# Substitutions in a minibinder against an Aeromicrobium PTS EIIB domain

Target, from an Aeromicrobium PTS EIIB type-2 domain-containing protein: MNEKLLVVCGTGMGSSMILKMMVDQVVGAQKLPFDVSSDLASGARSSGADVIVAGLDLAPTLTNVPATVIGIKNILDKAEIASALEEYLASKSDGED

Starting minibinder, 91 residues: SSPKELEKDLEDFKVFLIMVKEDDPEDFEKILKKLSPKDARYAREMVDHPKEFKKKLAKLIKENPAEMERLMMDLMRVVEEVQKEKKARNN

The two are predicted to dock like this:
């Protein structure tokens, strides 16, 4: 069953849209069990996401959400994104039971 | 957007386009076909001559910031469209 992944984006078109595209590429290339969507920070609490991915400028502002929040330092770094998602999946397997 | 923000965004997008071409050259060609001829020339220059593009980008933005913003918007729209088509194919 796929995890719901939300990429939280800023209000501009720039780096936030690039982060979503990068996450899509990593998830698709490595066939990770995520359903990826994006929304603004204001939609994050009601999104029903299991995990939220955002750049370091936005991730600290995502408080009181019912999801795990992952901050990405370099949005152009596929290895950082992949490692963070793999660490999440590993921790979820351990934490489930 | 400020000129510095636009410059950074276009440079980040250039790197992303290079990754798209390396990953799937056929998707890059689809992107070029969906763009206007003018925008396709910019996209090919970004990928084929990235250092030359970097050197002149600040001047291009200064001379016509509206055109560079339009280019960014059109490139992002077309790339997203092609990537959605790829995802649908790989289901």
């Amino acid at each position: 069953m796929n995890e719901k992944l939300l990429v939280v984006c800023g209000t501009g078109m720039g780096s936030s849209m690039i982060l979503k595209m990068m996450v899509d590429q990593v998830v698709g290339a490595q066939k990770l069990p995520f359903d990826v969507s994006s929304d603004l920070a204001s939609g994050a609490r009601s999104s029903g996401a299991d995990v939220i991915v955002a750049g370091l400028d936005l991730a600290p502002t995502l408080t009181n959400v019912p999801a795990t929040v992952i901050g990405i330092k370099n949005i152009l770094d596929k290895a950082e994104i992949a490692s963070a998602l793999e660490e999440y999946l590993a921790s979820k397997s351990d934490g489930e039971d | 957007s400020s000129p510095k923000e636009l410059e950074k965004d276009l440079e980040d997008f250039k790197v992303f386009l290079i990754m798209v071409k390396e990953d799937d050259p056929e998707d890059f060609e689809k992107i070029l076909k969906k763009l206007s001829p003018k925008d396709a020339r910019y996209a090919r220059e970004m990928v084929d001559h990235p250092k030359e593009f970097k050197k002149k980008l600040a001047k291009l933005i200064k001379e016509n910031p509206a055109e560079m913003e339009r280019l960014m918007m059109d490139l992002m729209r077309v790339v997203e469209e092609v990537q959605k088509e790829k995802k649908a194919r790989n289901n």

The site centres on a methionine-rich helical stretch of the target, including G14, M17, I18, M21, M22 and Q25, with loop residue L76 alongside. The binder meets it with helix 1 (D9, D12, F13, V15, F16, M19) and helix 5 (M73, M76, V79).

All structures and binding changes here are computed, not measured. Each trial alters the best binder so far, called the reference, and substitutions carry forward only when the variant is predicted to beat it.

## Trial 1: F16→W and Q83→Y

Problem: Is it true that F16→W with Q83→Y would leave predicted binding unaffected?

Solution: Yes, essentially, so the reference stays. Binder F16 lies against target M21, M22 and Q25, whereas the larger tryptophan meets I18, M21 and L76. On helix 5, tyrosine turns a glancing contact with target M21 into a firmer one. Binder D12 gains a hydrogen bond to target S15, but binder M19 loses target M22. Gains and losses may cancel.

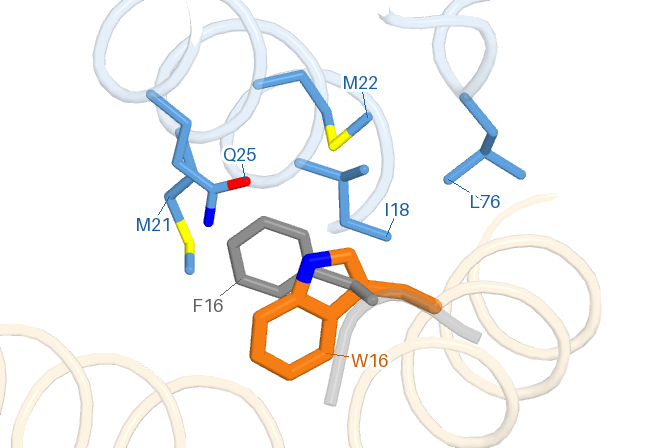
F16→W near target I18, M21, M22, Q25 and L76, with the old side chain gray, the new one orange and target residues blue. Dashes in these pictures mark polar contacts in a single prediction; the text follows the consensus of the predictions, so the two can differ.

## Trial 2: F16→W

Problem: Where does F16→W alone stand relative to the reference in predicted binding?

Solution: Behind it. Phenylalanine's contacts with target M21, M22 and Q25 give way to an uncertain placement of the binder. Tryptophan may fit poorly here, with Y83 compensating in trial 1.

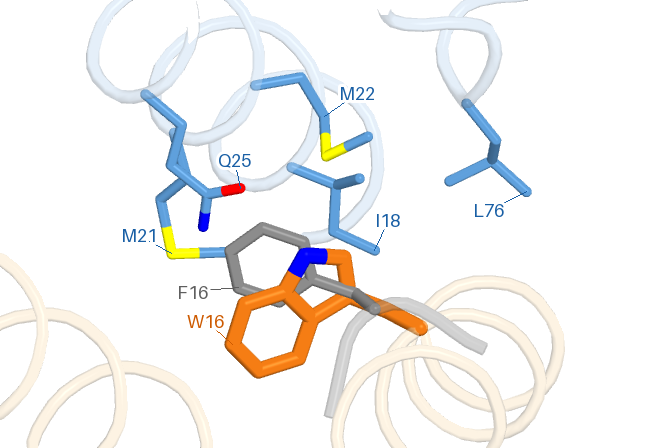
F16→W near target I18, M21, M22 and Q25.

## Trial 3: M76→Q

Problem: Is modelled binding worse or better with M76→Q?

Solution: Worse. Binder M76 covers target M13, G14 and M17, and the variant has no reliable bound structure. A polar amide is probably a poor partner for this nonpolar patch.

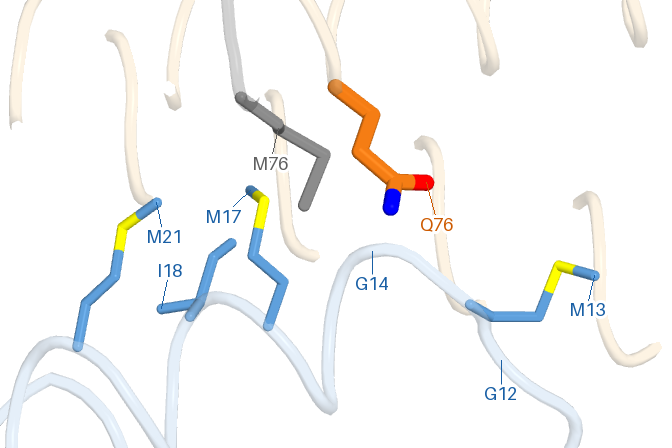
M76→Q near target M13, G14 and M17.

## Trial 4: Q83→V

Problem: Is the Q83→V variant predicted to be a stronger binder?

Solution: No, a weaker one, and its position on the target is unresolved. Binder Q83 only grazes target M21 and Q25, so contacts explain little. Valine's branching near the backbone may suit helix 5 less well.

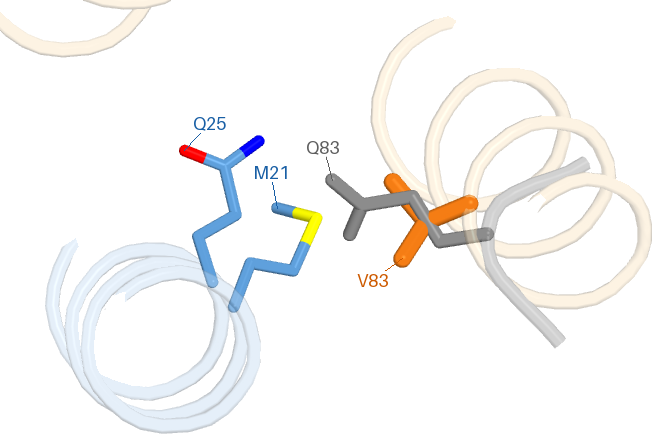
Q83→V near target M21 and Q25.

## Trial 5: D12→S and M73→R

Problem: After D12→S and M73→R, is the binder expected to attach better than before?

Solution: No, less well. Binder D12 rests against target L76 and binder M73 against target M13, but the variant cannot be placed dependably. Serine shortens one side chain and arginine brings charge to a nonpolar contact, so either could be responsible.

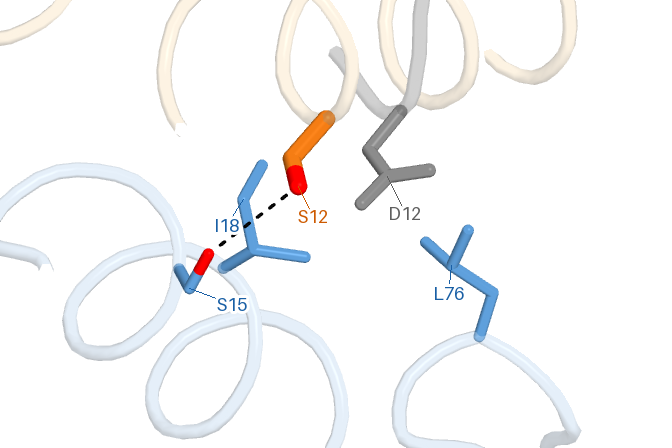
D12→S near target S15, I18 and L76.

## Trial 6: M76→Y and E80→R

Problem: Would M76→Y with E80→R leave predicted binding unaffected?

Solution: No, it drops sharply, leaving the binding geometry uncertain. Tyrosine brings a hydroxyl to the position facing target M13, G14 and M17. Arginine reverses the charge of a residue that skims target M17 and M21, perhaps unfavorably with target K20 nearby. Their effects cannot be separated.

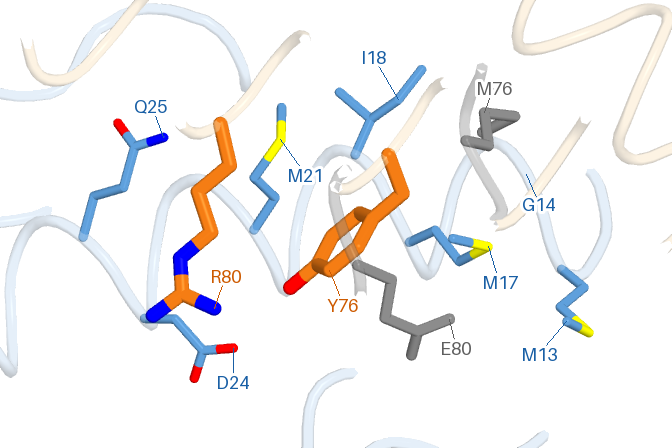
M76→Y and E80→R near target M13, M17, M21 and D24.

## Trial 7: M19→R and M76→F

Problem: Where does the variant with M19→R and M76→F stand in modelled binding?

Solution: Behind the reference, with no trustworthy placement. Binder M19 lies against target M22 and L76, nonpolar neighbors that may disfavor arginine's charge. Phenylalanine keeps binder position 76 hydrophobic but changes its shape. This trial cannot assign the loss to either.

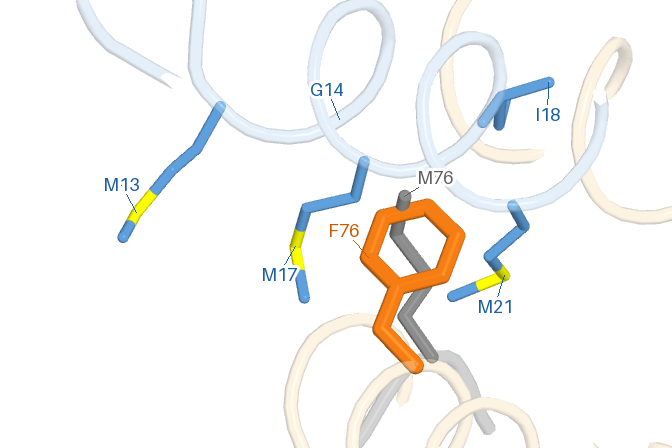
M76→F near target M13, G14, M17 and M21.

## Trial 8: F16→M

Problem: Is predicted binding worse or better with F16→M?

Solution: Worse, and how the variant sits is unclear. Methionine is hydrophobic too, but its flexible chain may not replace the flat face that phenylalanine offers target M21, M22 and Q25.

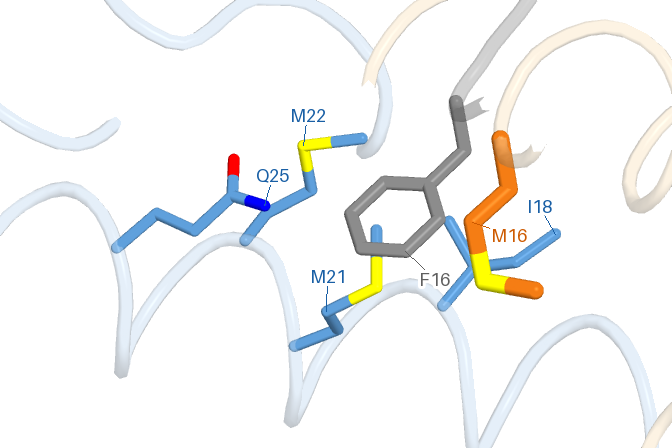
F16→M near target I18, M21, M22 and Q25.

## Trial 9: V20→F and M76→F

Problem: Do V20→F and M76→F together make a stronger binder in the prediction?

Solution: Yes, much stronger, and this becomes the reference. On helix 1, F20 lies against target Q25, which valine scarcely reaches. On helix 5, position 76 moves from target M13, G14 and M17 to M17 and M21. The binder shifts, bringing its D12 to target I18, its F13 to target M21 and its M73 to target M17.

Aromatic rings pair well with methionines and can stack against amides, which may explain the gain. Neither substitution is tested alone, so the credit belongs to the pair.

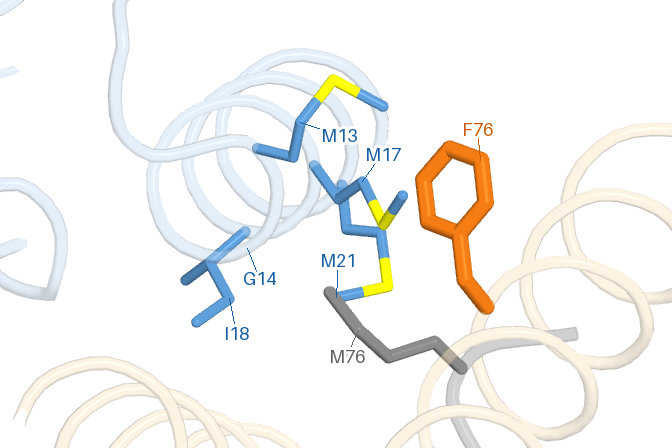
M76→F near target M13, G14, M17, I18 and M21.

## Trial 10: D9→P and F76→Y

Problem: After D9→P and F76→Y, is the binder expected to attach better?

Solution: No, less well. Proline keeps binder position 9 against target G14 but loses aspartate's hydrogen bond to the backbone of target S15, and it may strain helix 1. Tyrosine retains target M17 and M21 and adds K20, while binder M72 leaves target G14. Either substitution could account for the decline.

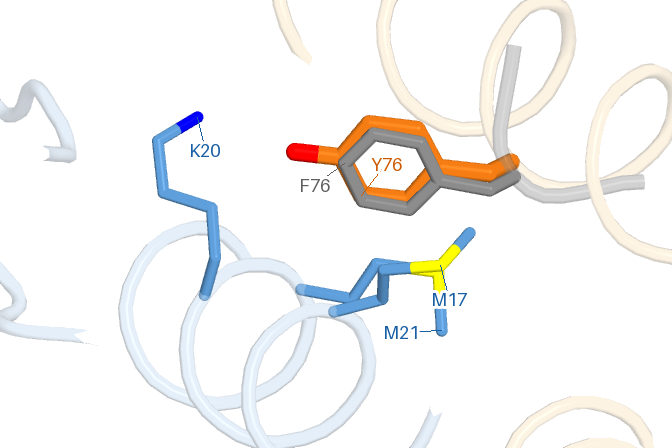
F76→Y near target M17, K20 and M21.

## Trial 11: F20→W and E80→F

Problem: Is it true that F20→W with E80→F would leave modelled binding unaffected?

Solution: No, it falls steeply, and no dependable complex emerges. In the reference, binder E80 forms a salt bridge with target K20, which phenylalanine cannot do. Tryptophan may also be too bulky where binder F20 meets target Q25.

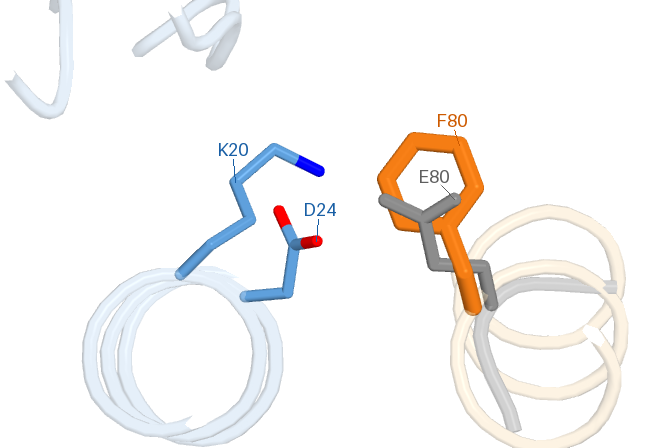
E80→F near target K20 and D24, with the variant laid onto the earlier design's pose.

## Trial 12: F16→M

Problem: Where does F16→M stand relative to the current reference in predicted binding?

Solution: Behind it. Methionine keeps phenylalanine's contact with target M22 but loses M21. Binder D12 also leaves target I18, and binder Q83 loses its hydrogen bond to target Q25. Although binder F76 gains target I18, the ring at position 16 seems to support the wider interface better.

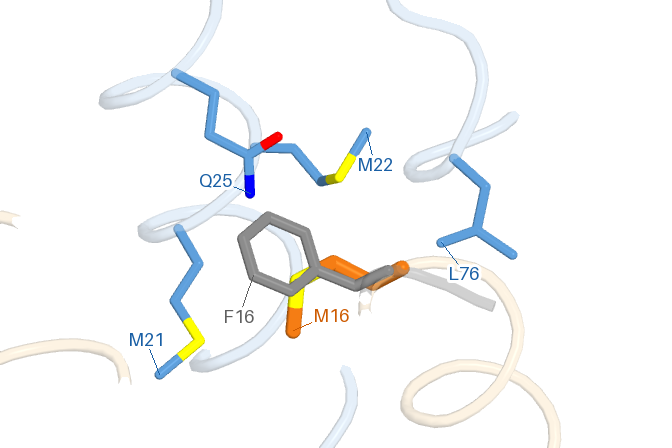
F16→M near target M21, M22, Q25 and L76.

## Trial 13: E80→D

Problem: Is predicted binding worse or better with E80→D?

Solution: Neither, and the reference stays. The shorter acid preserves the salt bridge with target K20 but sits near the like charge of target D24. A new hydrogen bond from binder D23 to target Q25 may offset that repulsion.

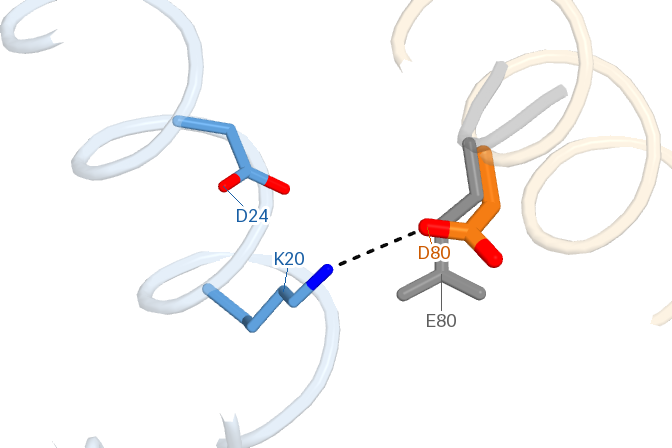
E80→D near target K20 and D24.

## Trial 14: E5→H

Problem: Is the E5→H variant expected to be a stronger binder?

Solution: No, it is predicted to bind about as well and is not kept. Neither side chain at this early position in helix 1 touches the target consistently. Elsewhere, binder F76 gains target G14 and I18 and binder M72 loses target G14, with little apparent net effect.

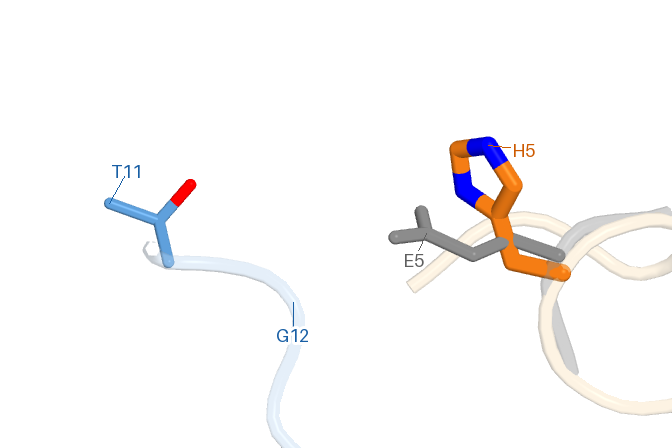
E5→H near target T11 and G12.

## Trial 15: K86→Q

Problem: After K86→Q, is the binder predicted to attach better than before?

Solution: Yes, and this becomes the reference. Lysine and glutamine at this helix 5 position both merely brush target Q25, so the contacts do not explain the gain. Removing a positive charge at the rim might help indirectly.

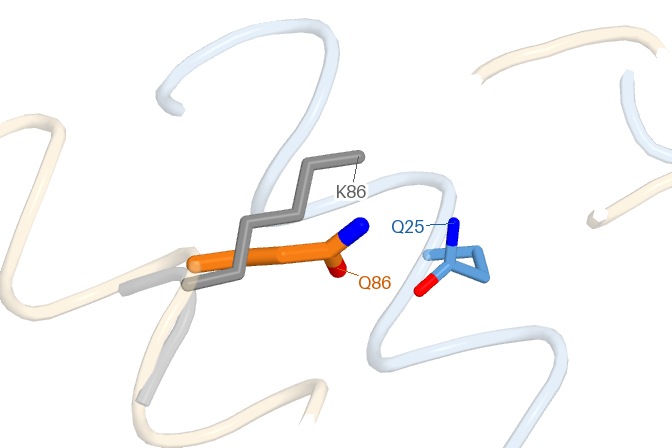
K86→Q near target Q25.

## Trial 16: F16→W

Problem: Would F16→W leave the current reference's predicted binding unaffected?

Solution: No, it drops sharply. Tryptophan keeps target M21 and M22 and trades close packing with target Q25 for a hydrogen bond, and binder D23 also bonds to that glutamine. However, binder F20 loses target Q25, binder M72 loses target G14, and binder M73 moves from target M17 to M13. The larger ring appears to disturb more than the new bonds repay.

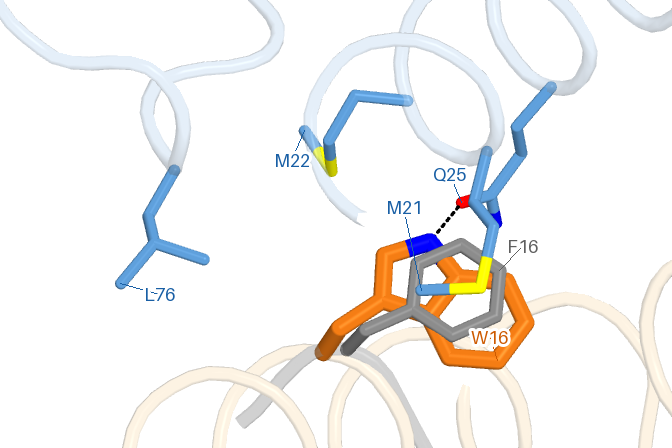
F16→W near target M21, M22, Q25 and L76.

## Trial 17: F16→W and V79→G

Problem: Where does the variant with F16→W and V79→G stand in modelled binding?

Solution: Far behind the reference. Tryptophan keeps target M21 and M22 but not Q25, which also loses its contact with binder F20 and its hydrogen bond with binder Q83. Glycine nearly gives up valine's contact with target M21 and may loosen helix 5. Since F16→W alone causes a large predicted drop, glycine's share is unknown.

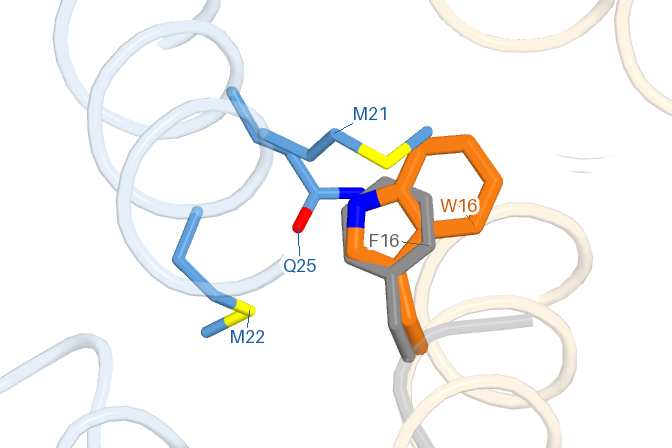
F16→W near target M21, M22 and Q25.

## Trial 18: V79→A and Q83→R

Problem: Is predicted binding worse or better with V79→A and Q83→R?

Solution: Much worse. Alanine still meets target M21. Binder Q83 lies against target D24 and Q25 and hydrogen-bonds to both Q25 and the backbone of target M21, whereas arginine engages only D24, bonding to its backbone. Binder F20 leaves target Q25, and binder K87 loses its salt bridge with target D35. The broken polar network is a plausible cause, though alanine's smaller size may contribute.

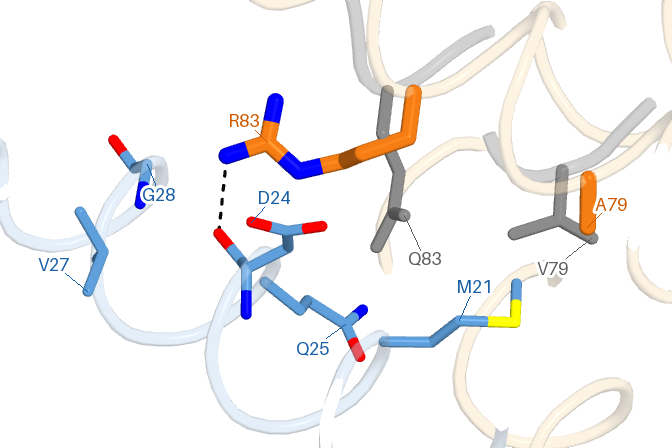
V79→A and Q83→R near target M21, D24 and Q25.

## Trial 19: F16→W and Q83→Y

Problem: Do F16→W and Q83→Y make the current reference a stronger binder in the prediction?

Solution: No, a far weaker one. Tryptophan exchanges target Q25 for I18, while tyrosine touches target M21 without glutamine's hydrogen bonds. The binder shifts, its D12, F13 and F20 lose target I18, M21 and Q25 respectively, and its K87 approaches the like charge of target K20. The same pair is neutral in trial 1, perhaps because Q83 has little to lose in the starting design.

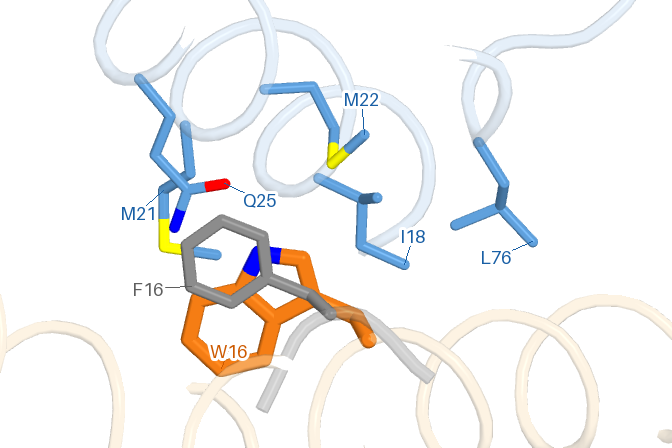
F16→W near target I18, M21, M22, Q25 and L76.

## The final design

The best design comes from trial 15 and carries V20→F, M76→F and K86→Q. It is predicted to bind far better than the start, and its interface is modelled with confidence.

Final sequence: SSPKELEKDLEDFKVFLIMFKEDDPEDFEKILKKLSPKDARYAREMVDHPKEFKKKLAKLIKENPAEMERLMMDLFRVVEEVQKEQKARNN

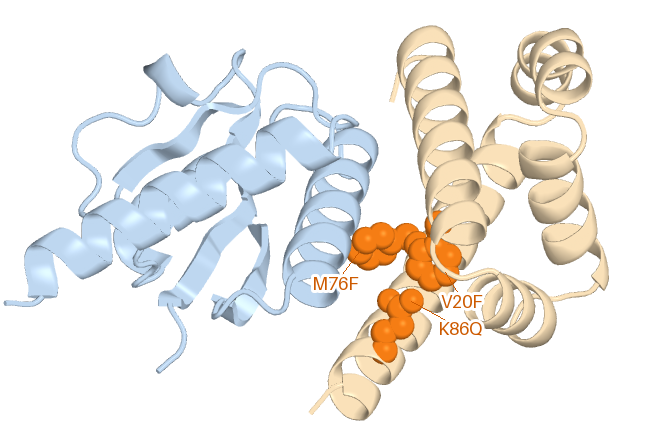
The whole final complex, with the target pale blue, the binder pale orange and side chains that differ from the start as orange spheres.

## What this target wants from a binder

The predictions favor a hydrophobic, largely aromatic face over target M17, M21 and M22. Binder F13, F16, F76 and V79 surround target M21, binder M73 and F76 cover target M17, and binder V15 and M19 meet target L76 and M22 respectively. Binder F20 extends this face to target Q25, though its predicted benefit is seen only together with F76.

Around that core, the predictions favor matched polar partners: glutamine at binder position 83 for target Q25 and the M21 backbone, and glutamate or aspartate at binder position 80 for target K20. The final model also pairs binder D23 with target K78 and binder K87 with target D35. Glutamine is preferred to lysine at binder position 86, for unclear reasons.

The predictions argue against tryptophan or methionine at binder position 16, glutamine at 76 and valine at 83. With less certainty, because the substitutions come in pairs, they also discourage arginine at binder positions 19 or 73, tyrosine at 76, a smaller residue at 79 and removal of the acid at 80.